# Designing a minibinder for a Gordonia phage head-tail adaptor

The chemical problem at this site on the phage head-tail adaptor from Gordonia was one of mixed character. Charged, polar and greasy groups lay close together across strands and loops, and a helical binder of 74 residues had to cover them while replacing the hydrogen bonds they would otherwise make with water.

Target sequence: MIYRDRVKVAYRIDTGEEDAHGNPIETIVEKNVLANVWPLGTEQKLDGDRQYVRTRYQMILAPTVDIPAYIGDALTITWRDYVTLYVDGSVERHYMGSKLHHYELITKAIVG

Starting binder: GMSKREKEKLARIRERFGDEEKSKKLNLTAEEIDTLAEAADLIFNAPNVDSEEKDRIFDNMNAAYDRAEERERQ

Predicted starting complex, target first:
Amino acid sequence: MIYRDRVKVAYRIDTGEEDAHGNPIETIVEKNVLANVWPLGTEQKLDGDRQYVRTRYQMILAPTVDIPAYIGDALTITWRDYVTLYVDGSVERHYMGSKLHHYELITKAIVG
Amino acid sequence: GMSKREKEKLARIRERFGDEEKSKKLNLTAEEIDTLAEAADLIFNAPNVDSEEKDRIFDNMNAAYDRAEERERQ
Repeated sequence: MIYRDRVKVAYRIDTGEEDAHGNPIETIVEKNVLANVWPLGTEQKLDGDRQYVRTRYQMILAPTVDIPAYIGDALTITWRDYVTLYVDGSVERHYMGSKLHHYELITKAIVG
Repeated sequence: GMSKREKEKLARIRERFGDEEKSKKLNLTAEEIDTLAEAADLIFNAPNVDSEEKDRIFDNMNAAYDRAEERERQ
């Protein structure tokens, strides 16, 4: 598969360890991942008396990142170094045989 | 750290795609193009390659890609 976009994927993982107070220790994973990104459309939304714009993007991620399934939709994607995208829905894992072929997801950017 | 194999692969990628004039002479097969994602991932995640070199290599990979697609249309 051919990837023309570059993104940074970030998520938190549980290290399996605890701090001195017994709280779980988490660490942030950030990885540069090849992708394909294309727009799905732009919407205007109201939140109280403030108008904001939401643009959704379909995204395919290369299988070169190992995103644990328990992360669900709790990942952040940076595109073009300054566009922050959040998962809108779920992260799909597409396999060819037993081998992960790519991730597929819908994302959203919210501009105030 | 990177393994010895990964370091060698990274060096080949930088040599092939680091210079626009050299990369223009590449005549990639469709199979080689399909494997570019792994090559680009190594470069993209390399800790000792600056962002300008990464950008140049990525652009040259995409240009080689566009040339290969154009050849298949003819």

The structures and the shifts in binding described here all came from a computer model's assessment of predicted interfaces, and none was measured. Each variant was built on and compared with the reference, the best design up to that point, and its changes were dropped unless it became the new reference. All changes were in the binder.

## 1. F44I and F58Y

F44 on helix 3 became a branched isoleucine, and F58 on helix 4 gained a hydroxyl. The starting binder had no reliable placement on the target, so neither phenylalanine had known partners. With F44I and F58Y, predicted engagement was probably impaired. The variant could not be placed either, leaving the cause unclear.

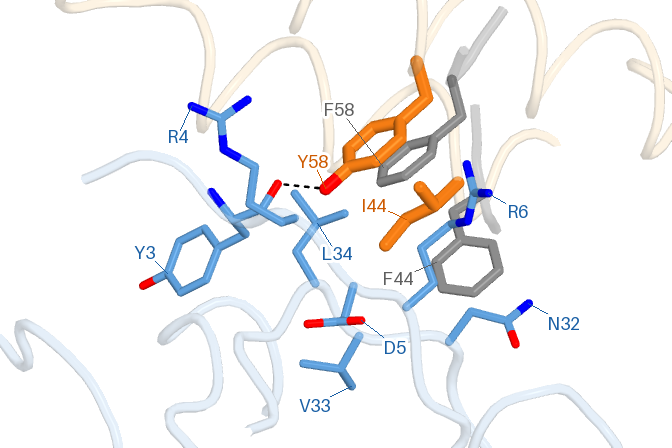
F44I and F58Y near target Y3, R4, R6 and L34, with old side chains gray, new ones orange and target residues blue. Here and below, any dashes link polar atoms that lie close in one sampled model; the text counts only contacts that most of the models share.

## 2. F44K and N45E

These changes put opposite charges at neighboring helix 3 positions, neither with established contacts. The pair seemed to diminish predicted affinity. No dependable binding mode emerged to explain why.

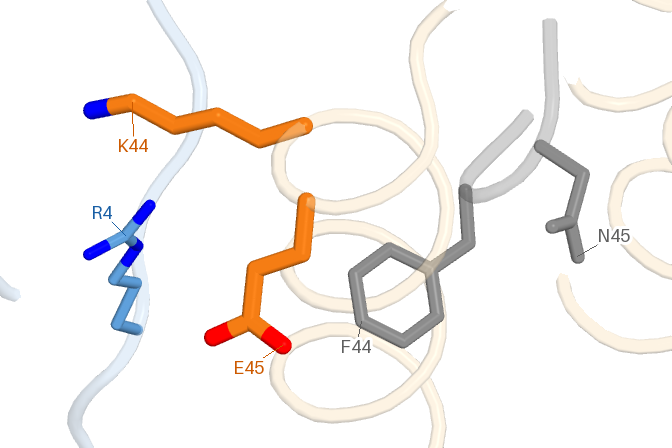
F44K and N45E with target R4, the old binder overlaid on the new pose.

## 3. F44E and E69V

An acid replaced the ring at 44, and valine replaced an acid on helix 4, again without known partners. When both were applied, computed binding went down. The placement remained uncertain, so neither change could be singled out.

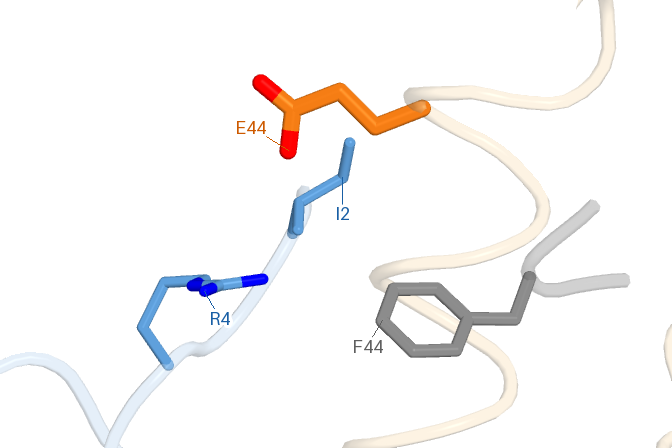
F44E with target I2 and R4, the old binder overlaid on the new pose.

## 4. F58H

The phenyl ring at 58, still without assignable contacts, became an imidazole. The F58H variant was predicted to be a stronger binder, and it became the reference.

The binder now had a credible pose. H58 lay against target R4, D5, R6 and L34, and hydrogen-bonded to R6 and the backbone of Y3. Histidine probably suited this spot because its compact ring can both pack and make hydrogen bonds, whereas phenylalanine offers no donor or conventional acceptor.

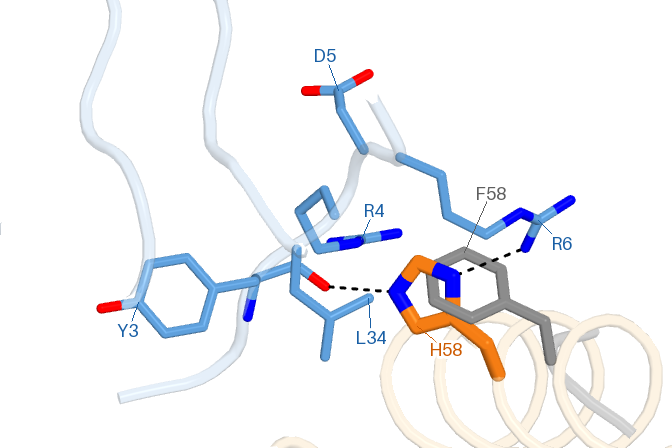
F58H among target Y3, R4, D5, R6 and L34.

## 5. A40V and D41N

On helix 3, A40 grazed target L34, and D41 rested on target T64. With A40V and D41N, engagement was predicted to be enhanced, and both were carried forward.

V40 still only brushed L34. N41 packed against target Y3, L34 and A62 and made a backbone hydrogen bond to T64, while binder M61 gained contact with target I2. A neutral amide may have been easier to bury here than a carboxylate, although the two changes were not separated.

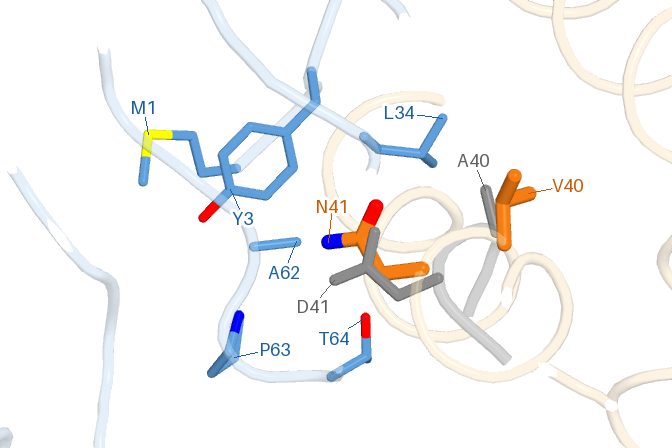
A40V and D41N near target Y3, L34, A62 and T64.

## 6. I33N and A37G

Both helix 3 residues faced target I2, with I33 at the edge of contact and A37 packed against it. I33N with A37G seemed to leave predicted affinity about intact, and the reference was unchanged.

The pose shifted. N33 packed on I2 and hydrogen-bonded to its backbone, while G37 skimmed target M1 and I2. Binder E6 and K9 reached target M96, and K9 bonded to the backbone of target Y95. However, binder D34 lost its packing on M1 and its bond to I2, and binder M61 left I2. Gains and losses may have cancelled.

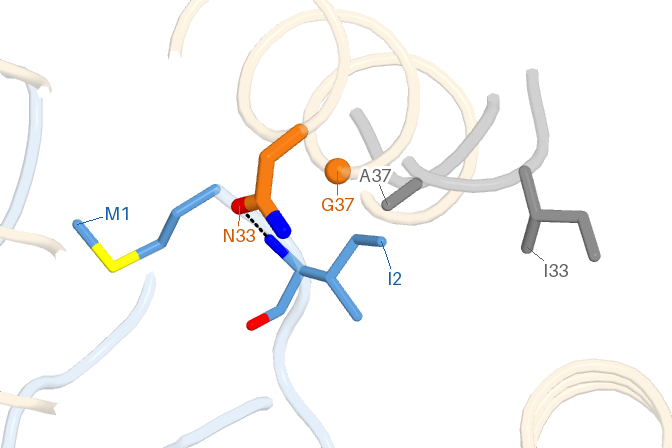
I33N and A37G beside target M1 and I2.

## 7. A37G and N45A

A37 sat against target I2, and N45, further along helix 3, hydrogen-bonded to target T64 and the backbone of N32. When both side chains were trimmed, computed binding went up, giving a new reference.

G37 made only glancing contact with target M1 and I2, and A45 packed on T64. The contacts did not readily explain the gain. Smaller residues may have let the helix settle more comfortably, or the lost hydrogen bonds may have been worth little against competing water.

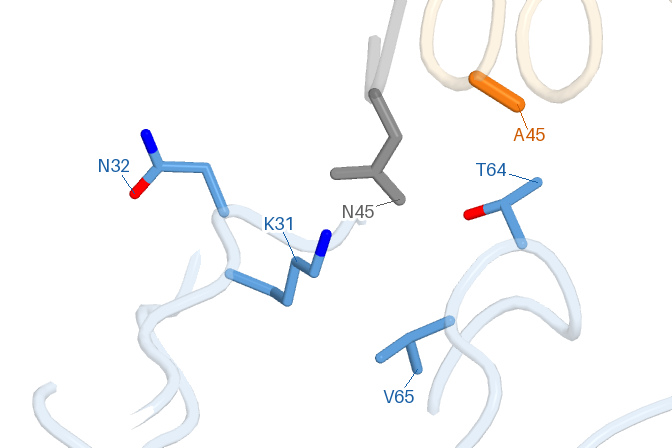
N45A near target K31, N32, T64 and V65.

## 8. D34Q and N41Q

D34 on helix 3 packed on target M1 and hydrogen-bonded to the backbone of M1 and I2, including a bond between the two main chains. N41 lay against target Y3. The double glutamine variant was predicted to bind more weakly than the reference.

Q41 touched Y3 and target A62, but Q34 only packed on I2. Losing the hydrogen bonds to the start of the target chain was the likeliest cost.

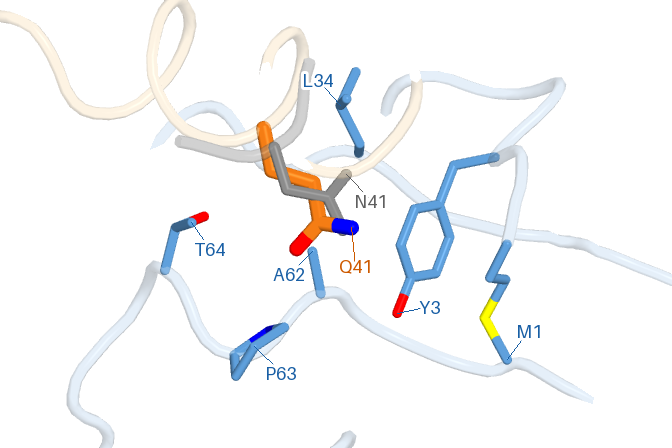
N41Q near target Y3, L34, A62 and T64.

## 9. E38L and H58N

E38 on helix 3 formed a salt bridge with target K99, and H58 held its packed, hydrogen-bonded position by target Y3 to R6. With E38L and H58N, predicted engagement was severely impaired.

The binder no longer had a trustworthy placement. Leucine cannot pair with a lysine's charge, and asparagine offers hydrogen bonds without a ring's packing surface, so either could have contributed.

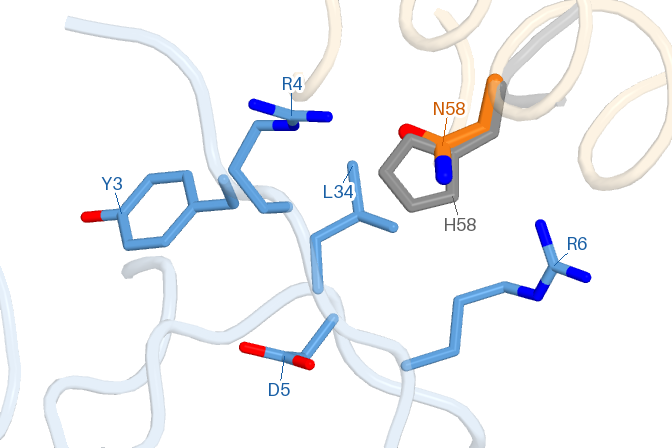
H58N with target Y3 to R6 and L34, the variant overlaid on the earlier pose.

## 10. G37F and H58Y

Large rings replaced G37, which skimmed target M1 and I2, and H58, which bonded to target Y3 and R6. The pair seemed to diminish predicted affinity greatly.

No convincing pose remained. Phenylalanine may have crowded the target's first residues, and tyrosine carries its polar group too far out to copy histidine's bonds easily.

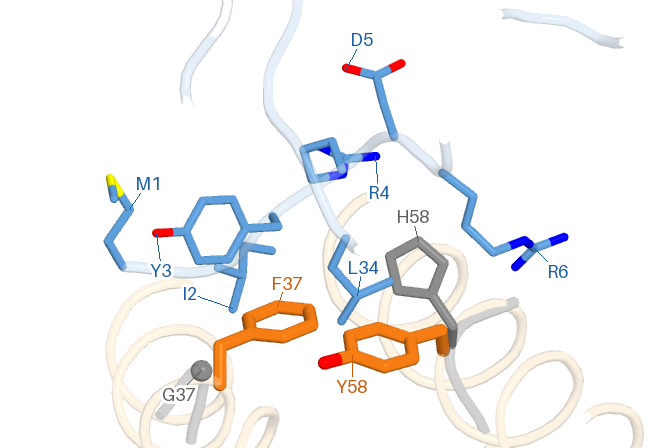
G37F and H58Y with target M1 to R6 and L34, the variant overlaid on the earlier pose.

## 11. Y65H and D66L

On helix 4, Y65 packed against target I2, and D66 formed a salt bridge with target R4. When Y65H and D66L were applied, computed binding dropped steeply.

The model could not place this variant with confidence. A smaller, more polar ring by isoleucine and a hydrocarbon by arginine were both plausible mismatches.

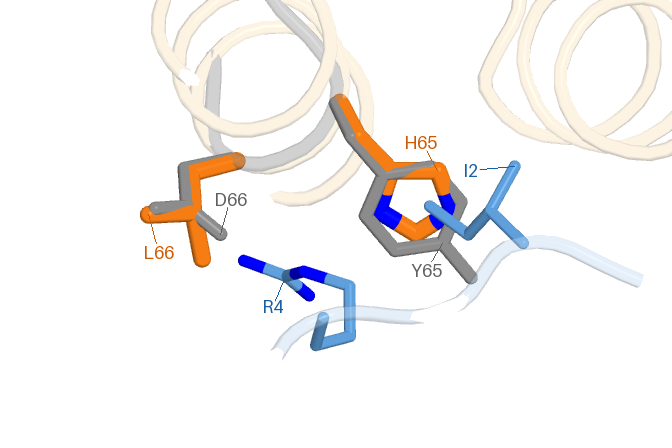
Y65H and D66L with target I2 and R4, the variant overlaid on the earlier pose.

## 12. A45I and D66N

A45 rested on target T64, and D66 paired with target R4. The A45I and D66N variant was predicted to be a much weaker binder than the reference.

Its placement was unreliable. Asparagine kept aspartate's shape without its charge, which may have weakened the hold on R4, but isoleucine could equally have been too bulky beside T64.

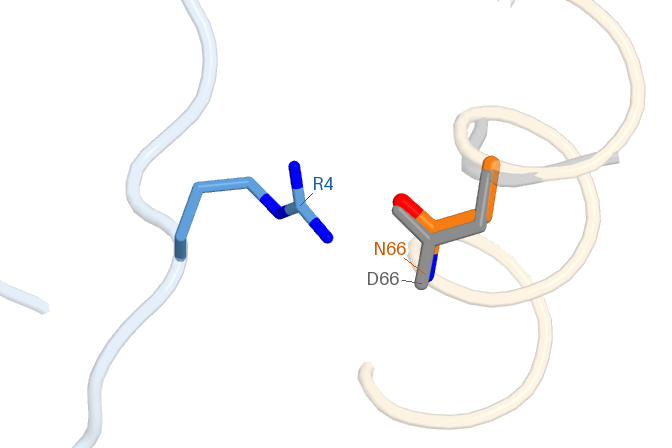
D66N with target R4, the variant overlaid on the earlier pose.

## 13. H58W and M61F

Two helix 4 residues were enlarged: H58, lying against target R4 to R6 and L34, and M61, touching target I2. With both changes, engagement was expected to be badly impaired.

The binding mode became uncertain. Two bulky rings one turn apart may have held the helix away from the target's backbone.

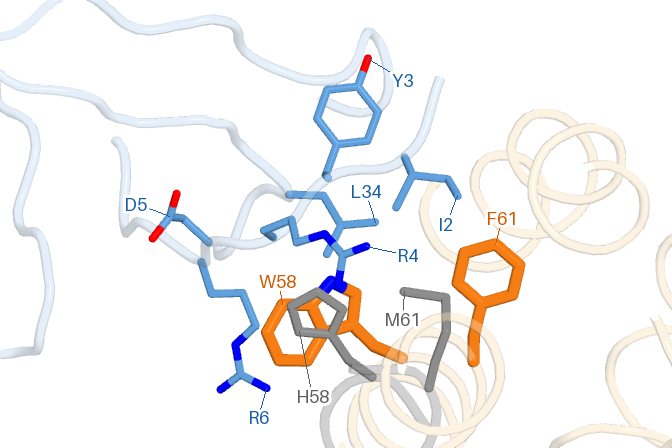
H58W and M61F near target I2, Y3, R4, R6 and L34.

## 14. H58F and D59E

Position 58 returned to phenylalanine, and D59 was lengthened. Both old residues had engaged target R6, H58 by a hydrogen bond and D59 by a salt bridge. The pair seemed to reduce predicted affinity sharply.

The binder adopted a different pose, with F58 against target P63 and T64 and E59 just reaching T64. Neither held R6 any longer. This fitted the earlier advantage of histidine over phenylalanine, although D59E may have added to the loss.

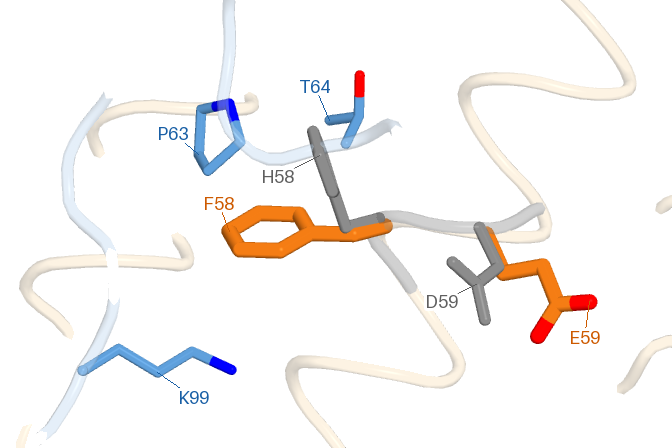
H58F and D59E with target P63, T64 and K99, the old binder overlaid on the new pose.

## 15. I33L and E38L

Leucines replaced I33, which brushed target I2, and E38, the partner of target K99. When they were introduced, computed binding fell a long way.

L33 brushed I2 much as before. L38 only grazed target M1, the salt bridge was gone, and binder D34 lost its main-chain bond with M1. E38L was therefore the likelier cause, suggesting that the charge pair helped seat this end of helix 3.

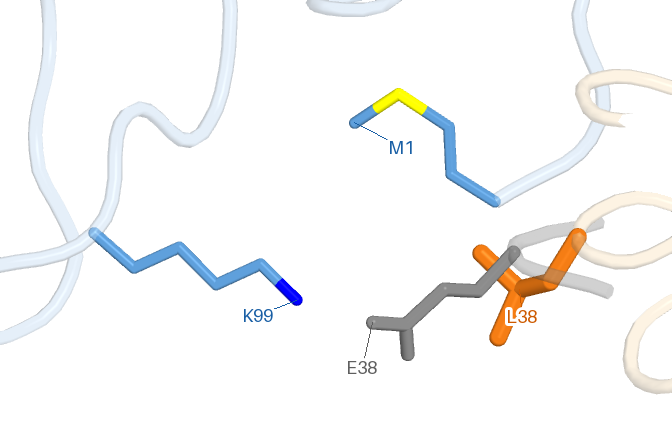
E38L with target M1 and K99.

## 16. V40T and D66E

V40, in light contact with target L34, became a polar residue of similar shape. D66, paired with target R4, gained a methylene. This variant was predicted to bind far more weakly than the reference.

It had no dependable pose despite keeping the negative charge. The salt bridge may have required aspartate's shorter reach, though a hydroxyl beside L34 could also have been costly.

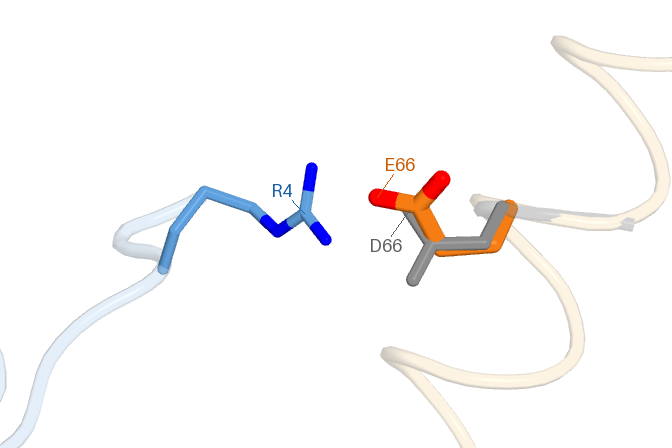
D66E with target R4, the variant overlaid on the earlier pose.

## 17. H58I and D66E

H58 and D66 both contacted target R4, and H58 also bonded to target Y3 and R6. With H58I and D66E, modelled engagement was heavily impaired.

The variant could not be placed reliably. Isoleucine's side chain cannot make histidine's hydrogen bonds, but D66E had already appeared in a much weaker predicted binder, so the share of each was unknown.

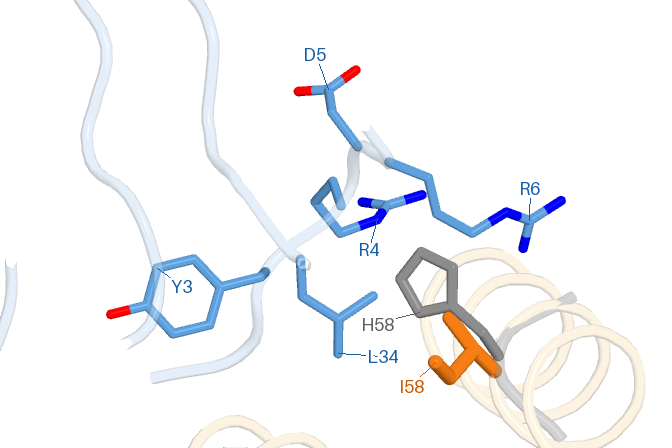
H58I with target Y3 to R6 and L34, the variant overlaid on the earlier pose.

## 18. N62Q and Y65H

N62 on helix 4 packed on target R4 and hydrogen-bonded to both its side chain and its backbone. Y65 covered target I2. N62Q with Y65H seemed to diminish predicted affinity drastically.

No firm pose was found. The longer amide may have overshot R4, and histidine may have covered I2 poorly.

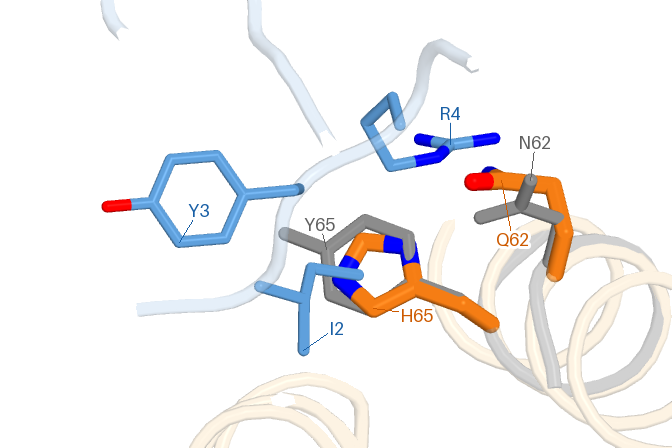
N62Q and Y65H with target I2, Y3 and R4, the variant overlaid on the earlier pose.

## 19. F44Y and M61V

F44 lay against target R6 and L34, and M61 against target I2. When F44Y and M61V were applied, computed binding went up, and both were kept.

Y44 retained the old contacts and also reached target N32. V61 only brushed I2, while binder N41 gained contact with target A62. Tyrosine's extra reach may have helped, or the smaller valine may have eased the fit.

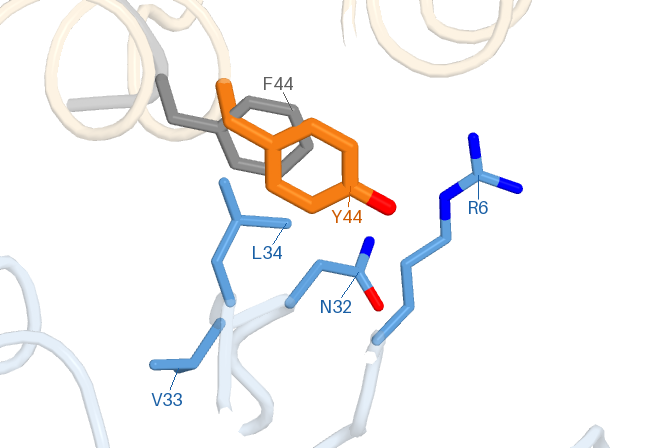
F44Y with target R6, N32, V33 and L34.

## What the predictions favored

Variant 19 was the best design overall, with a confident interface and far better predicted binding than the start. It carried A37G, A40V, D41N, F44Y, N45A, F58H and M61V.

Final binder: GMSKREKEKLARIRERFGDEEKSKKLNLTAEEIDTLGEAVNLIYAAPNVDSEEKDRIHDNVNAAYDRAEERERQ

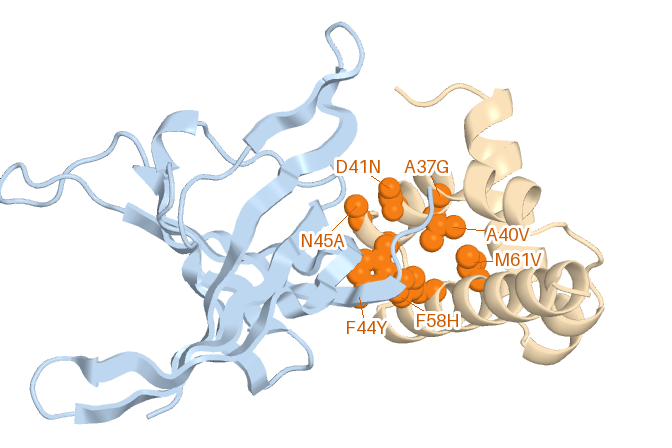
The final complex, with the target pale blue, the binder pale orange and side chains differing from the start as orange spheres.

The predictions favored a binder that satisfied the backbone and charges of the target's first six residues. On helix 4, histidine at 58 had the clearest support, combining packing with hydrogen bonds to target Y3 and R6. Around it, binder D55 and D59 paired with target R6, the short side chains of N62 and D66 held target R4, and Y65 covered target I2.

On helix 3, the favored arrangement had D34 bonding to the backbone of target M1 and I2, and an acid at 38 facing target K99. It also had a neutral amide at 41 by target Y3 and A62, an aromatic ring at 44 across target R6, N32 and L34, and small residues at 37 and 45.

The predictions argued against replacing H58, removing the acids at 38 and 66, lengthening the polar residues at 34, 59, 62 and 66, putting histidine at 65, or adding bulk at 37, 45 and 61. Apart from F58H, all changes came in pairs, so these preferences were inferences from combinations.